# Mutating a nanobody against a Cupriavidus Aha1-like protein

The target is an Activator of Hsp90 ATPase homologue 1/2-like C-terminal domain-containing protein from Cupriavidus.

Target sequence: MATANESTPRQSLDVSRTFNAPPELVFKAWSAAEHLSHWFSPHGFTIPECEVEFRPGGKFELRMKSDDGTYDQWLRGHYVEIVPHSRLVLDVAVITLEGKPLFSALTTVGIQPVAGGTEMTVNQRYTALDPSMGDFTRGAEEGWAQTLDRLGKELERMGAA

Starting nanobody: EVQLVESGGGLVQAGGSLRLSCAASGSNFSFFQVGWYRQAPGKQRVVVASIIGDTYITYSNSVKGRFTISRDNAKNTVYLQMNSLKPEDTAVYYCWLRGWPTPKYWGQGTQVTVSS

This is the structural model for those sequences.
């Protein structure tokens, strides 16, 4: 009971990864459901539904479902900013299948050419929308590491095509 | 490191009740999602019940109306009240918890045996 009325502090996360792909391809992987549905989840999850409208203010929606049946929720929001081949900002909430908002993340993606490839940076700033969420971001670093592993594989697939 | 210990299992006749407890240690017990699996002999683990936050509760169809999940964050404990038990509820019951989106932690399990 002691934590029920405390304000939820804004938490943030920074991760980065260098990929053996040009910046244009890394950027493209964020732009379409056909790519996002292959890579935008950690290991042990699938994306059975994904719909995006790749423009500022455009819809970003997907359903993330765990293979073991313990997790099945919506990620819903929109693209806030799109700078071709260099930067994306997304504002996305995790929402139950019944429509209850749990928390949101403001995601800033940077894409820069570097020696040997492209560096992608991700900053997320989290907001609890349901005050009962507690330490809801425990696991986010590992989740992003696994998700970026999948992005590496999707970039290889895209480049081979 | 979070450790989970289940208790409250045992042998009970059909129609009876048991209350399972799951105690967490290692830090304050405040996770995105907590729940229970069970694994019957020769079968894979299946979800029984879960809570996201304090308010979003789901049950498998086989236990809905008979089982109640709850959590007490002050005691770092998750409960599963099991009423109207049936022989098919016989299984090892595991509690688990998750931060978003990963990782997930399990306990060692507690045996529930329901005799006809």
């Amino acid at each position: 009971m002691a934590t029920a009325n405390e304000s939820t502090p804004r938490q943030s996360l920074d991760v980065s990864r260098t990929f053996n792909a040009p910046p244009e391809l890394v950027f493209k992987a964020w732009s379409a459901a056909e790519h996002l549905s292959h890579w935008f989840s950690p290991h042990g999850f699938t994306i059975p539904e994904c719909e995006v409208e790749f423009r500022p203010g455009g819809k970003f929606e997907l359903r993330m479902k765990s293979d073991d049946g313990t997790y099945d929720q919506w990620l819903r929001g929109h693209y806030v900013e799109i700078v071709p081949h260099s930067r994306l900002v997304l504002d996305v909430a995790v929402i139950t299948l019944e429509g209850k908002p749990l928390f949101s993340a403001l995601t800033t993606v940077g894409i820069q050419p570097v020696a040997g490839g492209t560096e992608m940076t991700v900053n997320q700033r989290y907001t609890a929308l349901d005050p009962s969420m507690g330490d809801f971001t425990r696991g986010a670093e590992e989740g992003w590491a696994q998700t970026l592993d999948r992005l590496g594989k999707e970039l290889e697939r895209m480049g081979a095509a | 490191e979070v450790q989970l210990v289940e208790s409250g299992g045992g042998l009970v006749q059909a129609g009876g009740s048991l209350r399972l407890s799951c105690a967490a240690s290692g830090s304050n017990f405040s996770f995105f999602q907590v729940g229970w699996y069970r694994q019957a002999p020769g079968k894979q683990r299946v979800v029984v019940a879960s809570i996201i936050g304090d308010t979003y509760i789901t049950y498998s169809n086989s236990v809905k109306g008979r089982f109640t999940i709850s959590r007490d964050n002050a005691k770092n404990t998750v409960y599963l009240q099991m009423n109207s038990l049936k022989p098919e509820d016989t299984a090892v019951y595991y509690c688990w918890l998750r931060g978003w989106p990963t990782p997930k932690y399990w306990g060692q399990g507690t045996q529930v045996t329901v005799s006809s």

The site is mostly loops. It includes target P42, the D68–Y71 stretch, hydrophobic V94, L102 and F103, and a segment running from D130 into a helix at A140–G143.

All structures and binding effects here come from computation, not experiment. Numbering is sequential along each chain. Every mutation is made in the binder, and each mutant is compared with the reference, the best design so far.

## G to A at position 53

Problem: G53 in CDR2 grazes target S132 and M133. What does an added methyl group do?

Solution: Computed binding goes down. A53 rests against target M133, but binder I52, T55 and Y56 each lose a contact, suggesting that the methyl unsettles the loop.

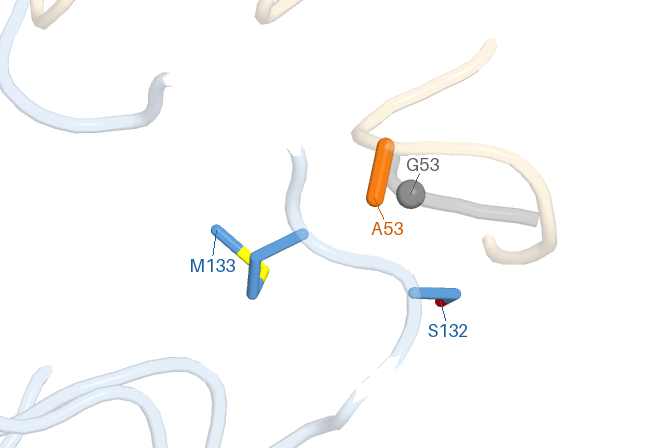
G to A at position 53 beside target S132 and M133, with the old side chain gray, the new one orange and target residues blue. Here and below, any dashes link polar atoms that lie close in one sampled model; the description keeps to bonds found in a majority of the models.

## R to F at position 98, K to S at position 104

Problem: In CDR3, R98 and K104 both hydrogen-bond to target T70, and K104 forms a salt bridge with target D68. What follows when both charges go?

Solution: Predicted affinity is far lower, and the mutant cannot be placed reliably. Lost polar bonds are a plausible cause, though either mutation could be responsible.

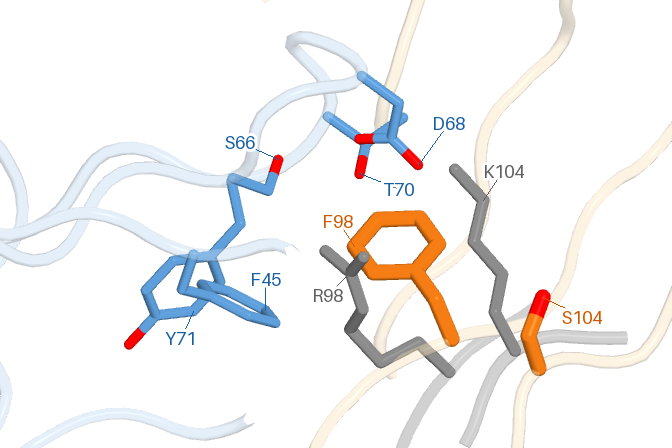
R to F at position 98 and K to S at position 104, overlaid on the reference pose near target D68 and T70.

## P to L at position 101

Problem: P101 in CDR3 lies against target P42. How does leucine compare?

Solution: The predicted effect is negative. L101 additionally reaches target F45, M64 and Y71, while binder I52 leaves target L102. Extra contacts here may come at the expense of fit elsewhere.

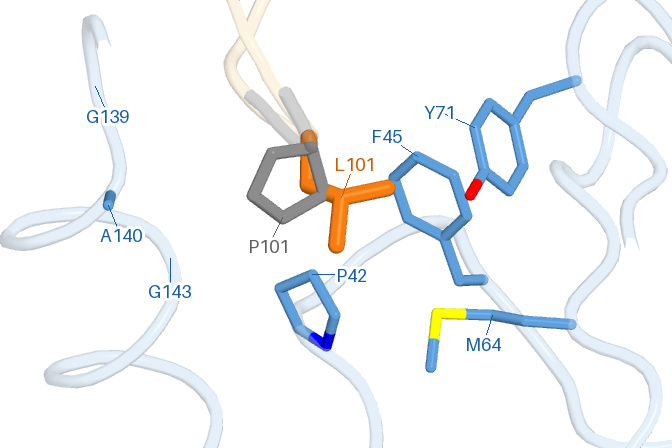
P to L at position 101 among target P42, F45, M64 and Y71.

## S to A at position 30, P to K at position 101

Problem: S30 in CDR1 shares a backbone hydrogen bond with target D135, and P101 meets target P42. How do alanine and lysine fare?

Solution: Computed binding goes down sharply, with no dependable binding mode. Lysine's charge may suit this nonpolar patch poorly, but its effect is not isolated.

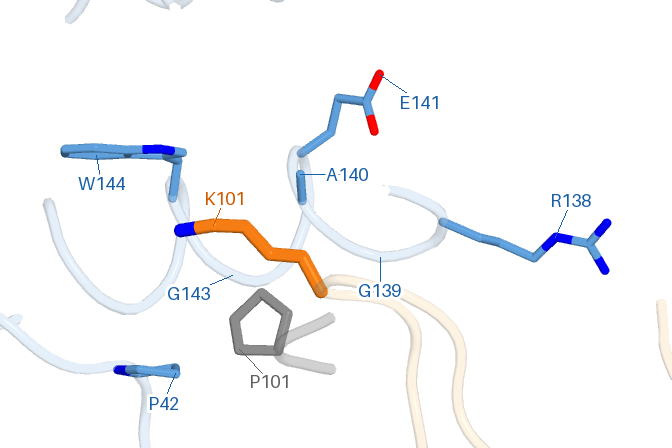
P to K at position 101, overlaid on the reference pose near target P42, G143 and W144.

## S to G at position 30, P to F at position 101

Problem: The same residues, facing target D135 and P42, become glycine and phenylalanine. What happens?

Solution: Predicted affinity is about unchanged, so the reference stays. F101 contacts target P42, M64, W144 and their neighbours, while G30 only brushes target G134 and D135. Gains may offset losses, and bulk at 101 is evidently tolerable in this pairing.

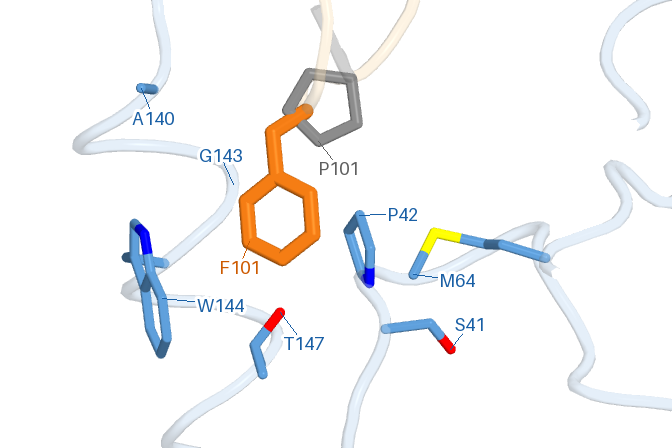
P to F at position 101 beside target P42, M64, W144 and T147.

## F to K at position 31, W to S at position 100

Problem: F31 in CDR1 leans on target R138. W100 in CDR3 meets target Y71, V94 and F103, and hydrogen-bonds to Y71 and the F136 and R138 backbone. What if both rings go?

Solution: The predicted effect is negative. K31 merely skims target D135, and S100 target F136. Lost aromatic packing at either position could explain it.

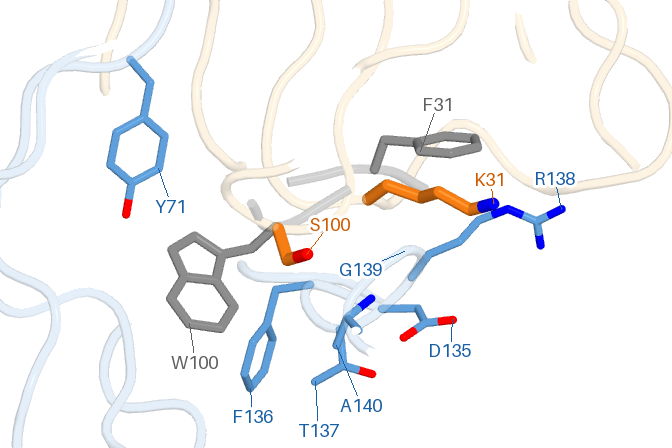
F to K at position 31 and W to S at position 100 near target Y71, D135, F136 and R138.

## I to S at position 52, D to N at position 54

Problem: In CDR2, I52 touches target L102, and the D54 backbone hydrogen-bonds to target S132. How do two neutral polar replacements perform?

Solution: Predicted affinity is much lower, and the complex is uncertain. Serine probably covers the target leucine poorly, although N54 may contribute.

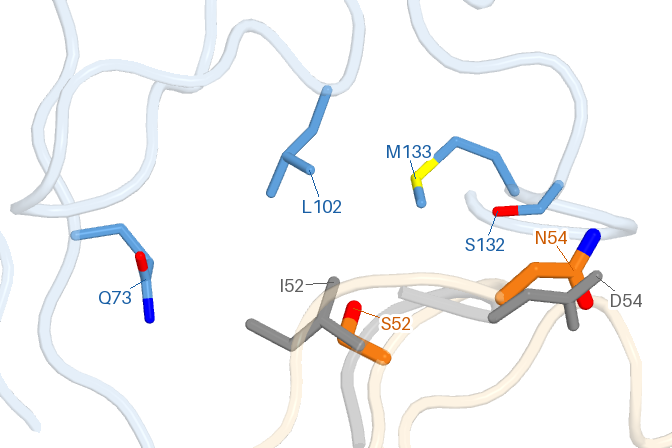
I to S at position 52 and D to N at position 54, overlaid on the reference pose near target L102 and S132.

## I to L at position 52, W to F at position 100

Problem: I52 meets target L102, and W100 meets target Y71, V94 and F103. What do similar hydrophobic residues achieve?

Solution: Computed binding holds roughly level, and the reference is kept. L52 adds target Y71 and M133, while F100 lacks tryptophan's hydrogen bonds but sits against target F45, M64 and Y71. Preserved nonpolar contact seems to compensate.

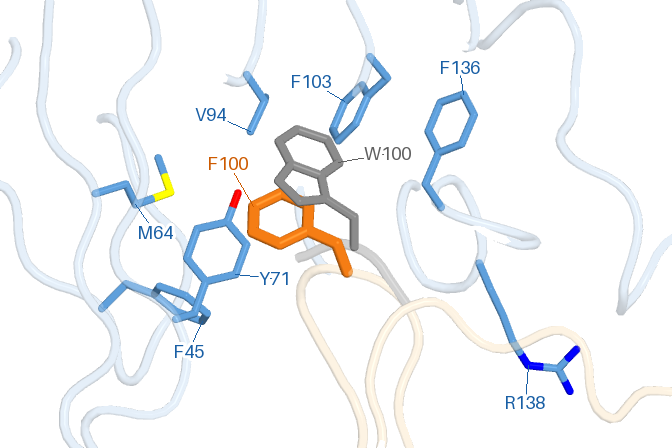
W to F at position 100 among target F45, M64, Y71 and F103.

## R to Q at position 98

Problem: R98 hydrogen-bonds to target T70. Can glutamine stand in?

Solution: The predicted effect is strongly negative. Q98 makes only glancing contact with target F45, T70 and Y71. Arginine's reach probably matters, as may its charge near target D68.

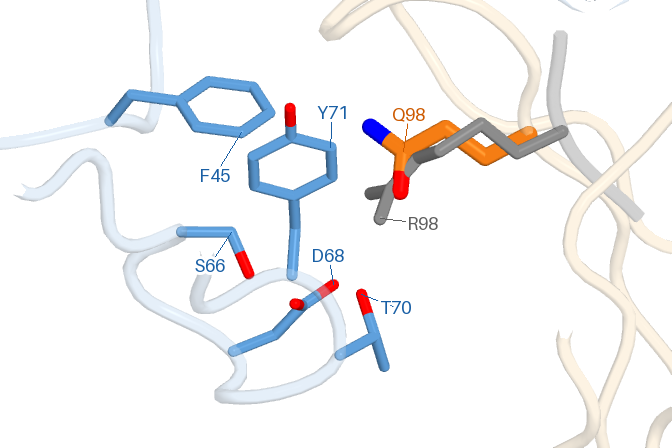
R to Q at position 98 near target D68, T70 and Y71.

## W to T at position 96

Problem: W96, at the base of CDR3, lies against target T70. What does a small side chain do here?

Solution: Computed binding goes down steeply, leaving no trustworthy arrangement of the complex. The indole may both support the target loop and brace CDR3.

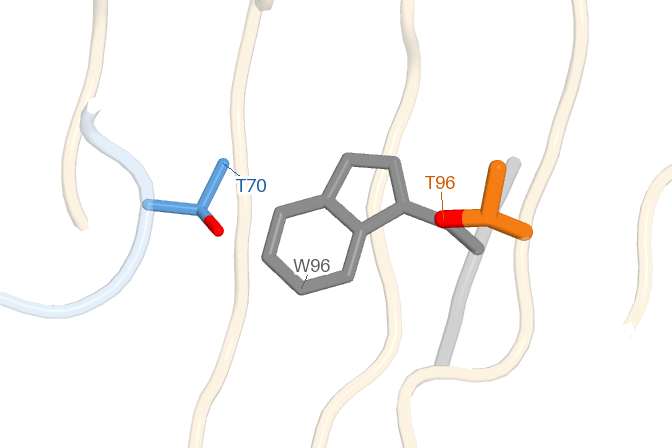
W to T at position 96 beside target T70.

## Q to T at position 33, K to H at position 104

Problem: Q33 in CDR1 hydrogen-bonds to the target T70 backbone, while K104 engages target D68 and T70. How do shorter polar residues compare?

Solution: Predicted affinity is far lower, and the binder's placement is doubtful. Threonine may fall short of the backbone, but the two mutations cannot be separated.

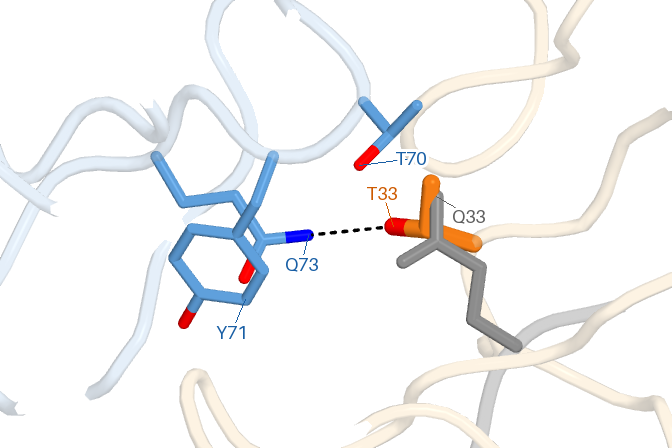
Q to T at position 33 near target T70, Y71 and Q73.

## W to G at position 100, T to S at position 102

Problem: W100 sits against target Y71, V94 and F103, and T102 against target P42. What does trimming both do?

Solution: Computed binding goes down. G100 scarcely meets the target, and S102 contacts target G139 instead. A new backbone bond from binder G99 to target R138 apparently cannot replace the lost packing.

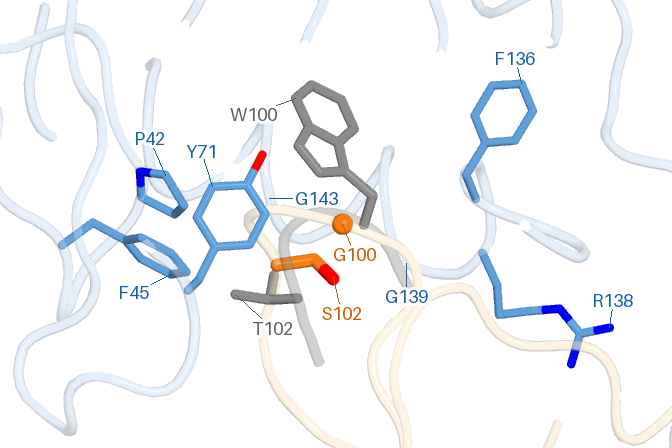
W to G at position 100 and T to S at position 102 near target P42, Y71, F136 and G139.

## P to S at position 103

Problem: P103 in CDR3 rests on target G139. What changes with serine?

Solution: Predicted affinity is higher, and this mutant becomes the reference. S103 hydrogen-bonds to target E142, binder W100 gains a backbone bond to target G139, and binder P101 and T102 add contacts with the helix. A hydrogen-bond donor suits the glutamate, and removing proline may let the loop settle closer.

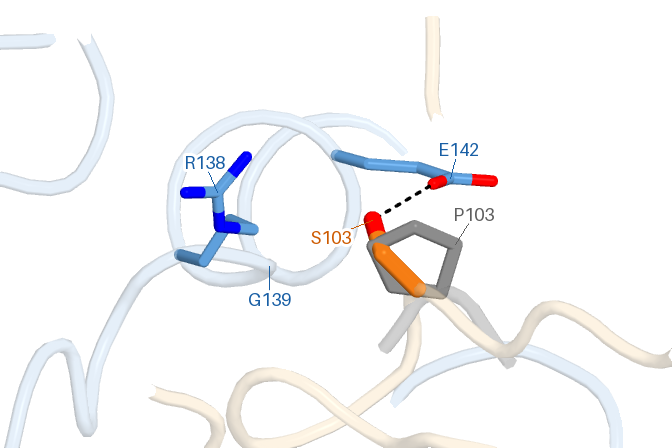
P to S at position 103 beside target G139 and E142.

## D to S at position 54

Problem: D54 touches target S132 and bonds to it through the backbone. How does serine fare in the new reference?

Solution: The predicted effect is negative. The backbone bond survives, but binder Y56 trades target T96 and E98 for K100, L102 and D130. Aspartate may help keep CDR2 aligned.

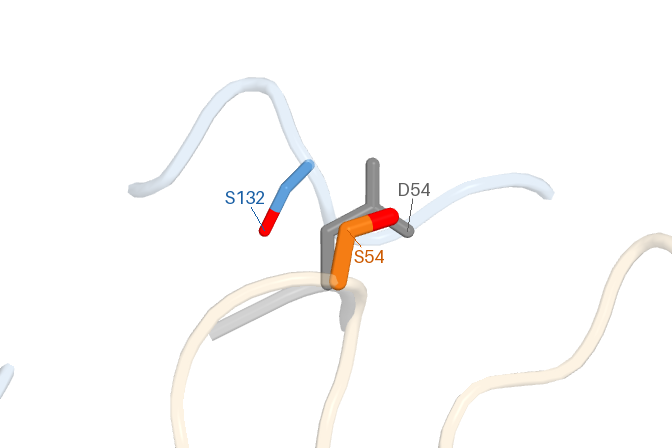
D to S at position 54 beside target S132.

## F to I at position 32

Problem: F32 in CDR1 nestles among target Y71, L102, F103, M133 and F136. Will another hydrophobic residue serve?

Solution: Predicted affinity is much lower, and no convincing complex emerges. This pocket probably needs the reach and flat face of a ring.

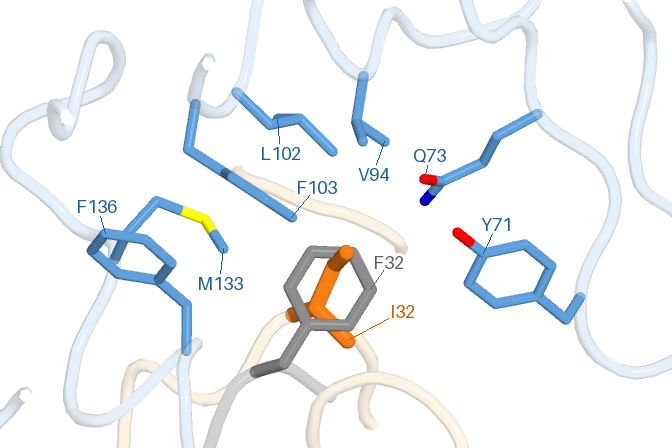
F to I at position 32 among target Y71, L102, F103, M133 and F136.

## G to R at position 99

Problem: G99 in CDR3 lightly touches target F136, R138 and G139. What does a long, charged side chain bring?

Solution: Computed binding goes down. R99 contacts target G139, but the binder shifts and its F32 loses target Y71 and L102. Crowding, or repulsion from target R138, may be responsible.

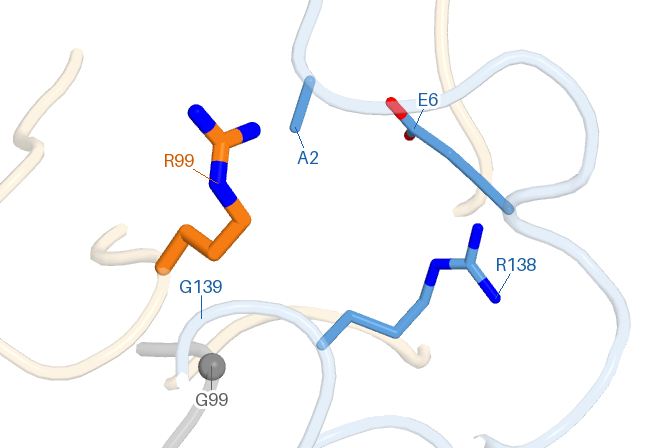
G to R at position 99 near target R138 and G139.

## G to S at position 53, T to K at position 102

Problem: G53 skims target S132 and M133, while T102 now touches target P42, E142 and G143. What if both grow?

Solution: The predicted effect is severely negative, and the binding mode is unresolved. Position 53 may need glycine, as alanine suggested, but K102 could also interfere.

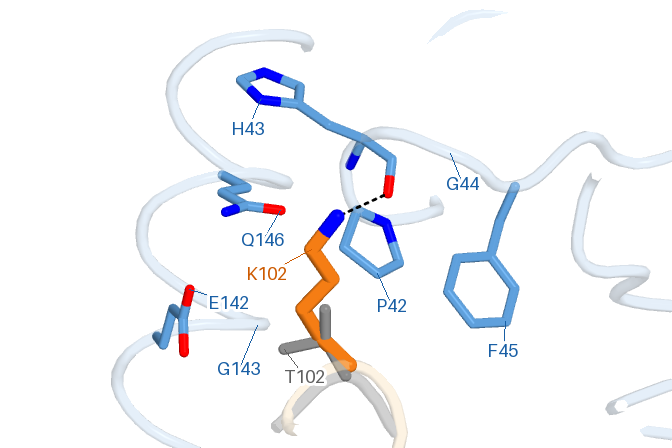
T to K at position 102 near target P42, E142 and G143.

## S to Y at position 30, K to V at position 104

Problem: S30 hydrogen-bonds to the target D135 backbone, and K104 forms a salt bridge with target D68. How do tyrosine and valine compare?

Solution: Computed binding goes up, making this the reference. Y30 lies along target M133–F136, and V104 has no steady target contact. Binder W106 now meets target D68 and T70, and binder F29 meets target R138. The new aromatic packing plausibly outweighs the lost salt bridge, though neither mutation is tested alone.

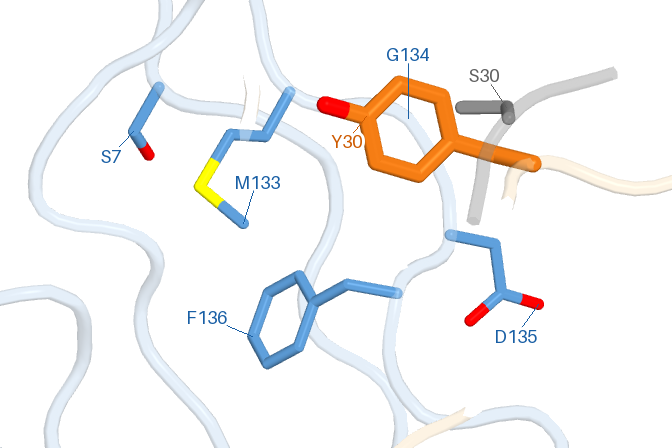
S to Y at position 30 along target M133, G134, D135 and F136.

## The best design

The best design carries S to Y at position 30, P to S at position 103 and K to V at position 104. Its predicted affinity is far higher than the starting nanobody's, and its interface is modelled with confidence.

Final sequence: EVQLVESGGGLVQAGGSLRLSCAASGSNFYFFQVGWYRQAPGKQRVVVASIIGDTYITYSNSVKGRFTISRDNAKNTVYLQMNSLKPEDTAVYYCWLRGWPTSVYWGQGTQVTVSS

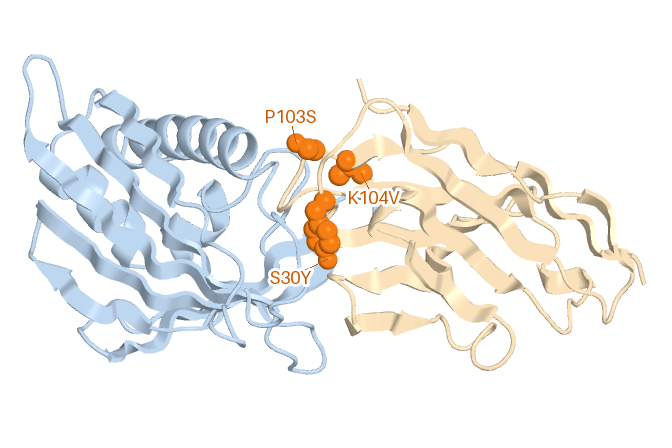
The final complex, with the target pale blue, the binder pale orange and the mutated side chains as orange spheres.

## What this target wants from a binder

The predictions favor aromatic side chains against the hydrophobic patch around target F103, M133 and F136: binder F32, a large ring at 100 and, on paired evidence, Y30. Position 52 appears to need a hydrophobic residue facing target L102.

At the target D68–Y71 loop, they favor binder W96 and R98, with Q33 reaching the backbone. R98 pairs with target D68 in the final model, where lysine at 104 is dispensable. Target E142 is well served by serine at binder position 103.

They also favor keeping binder G53, D54 and G99. The mutations to avoid are those that shrink the central aromatics, shorten R98, enlarge those glycines, or put leucine and possibly lysine at 101, since extra local contacts can accompany a poorer predicted fit overall.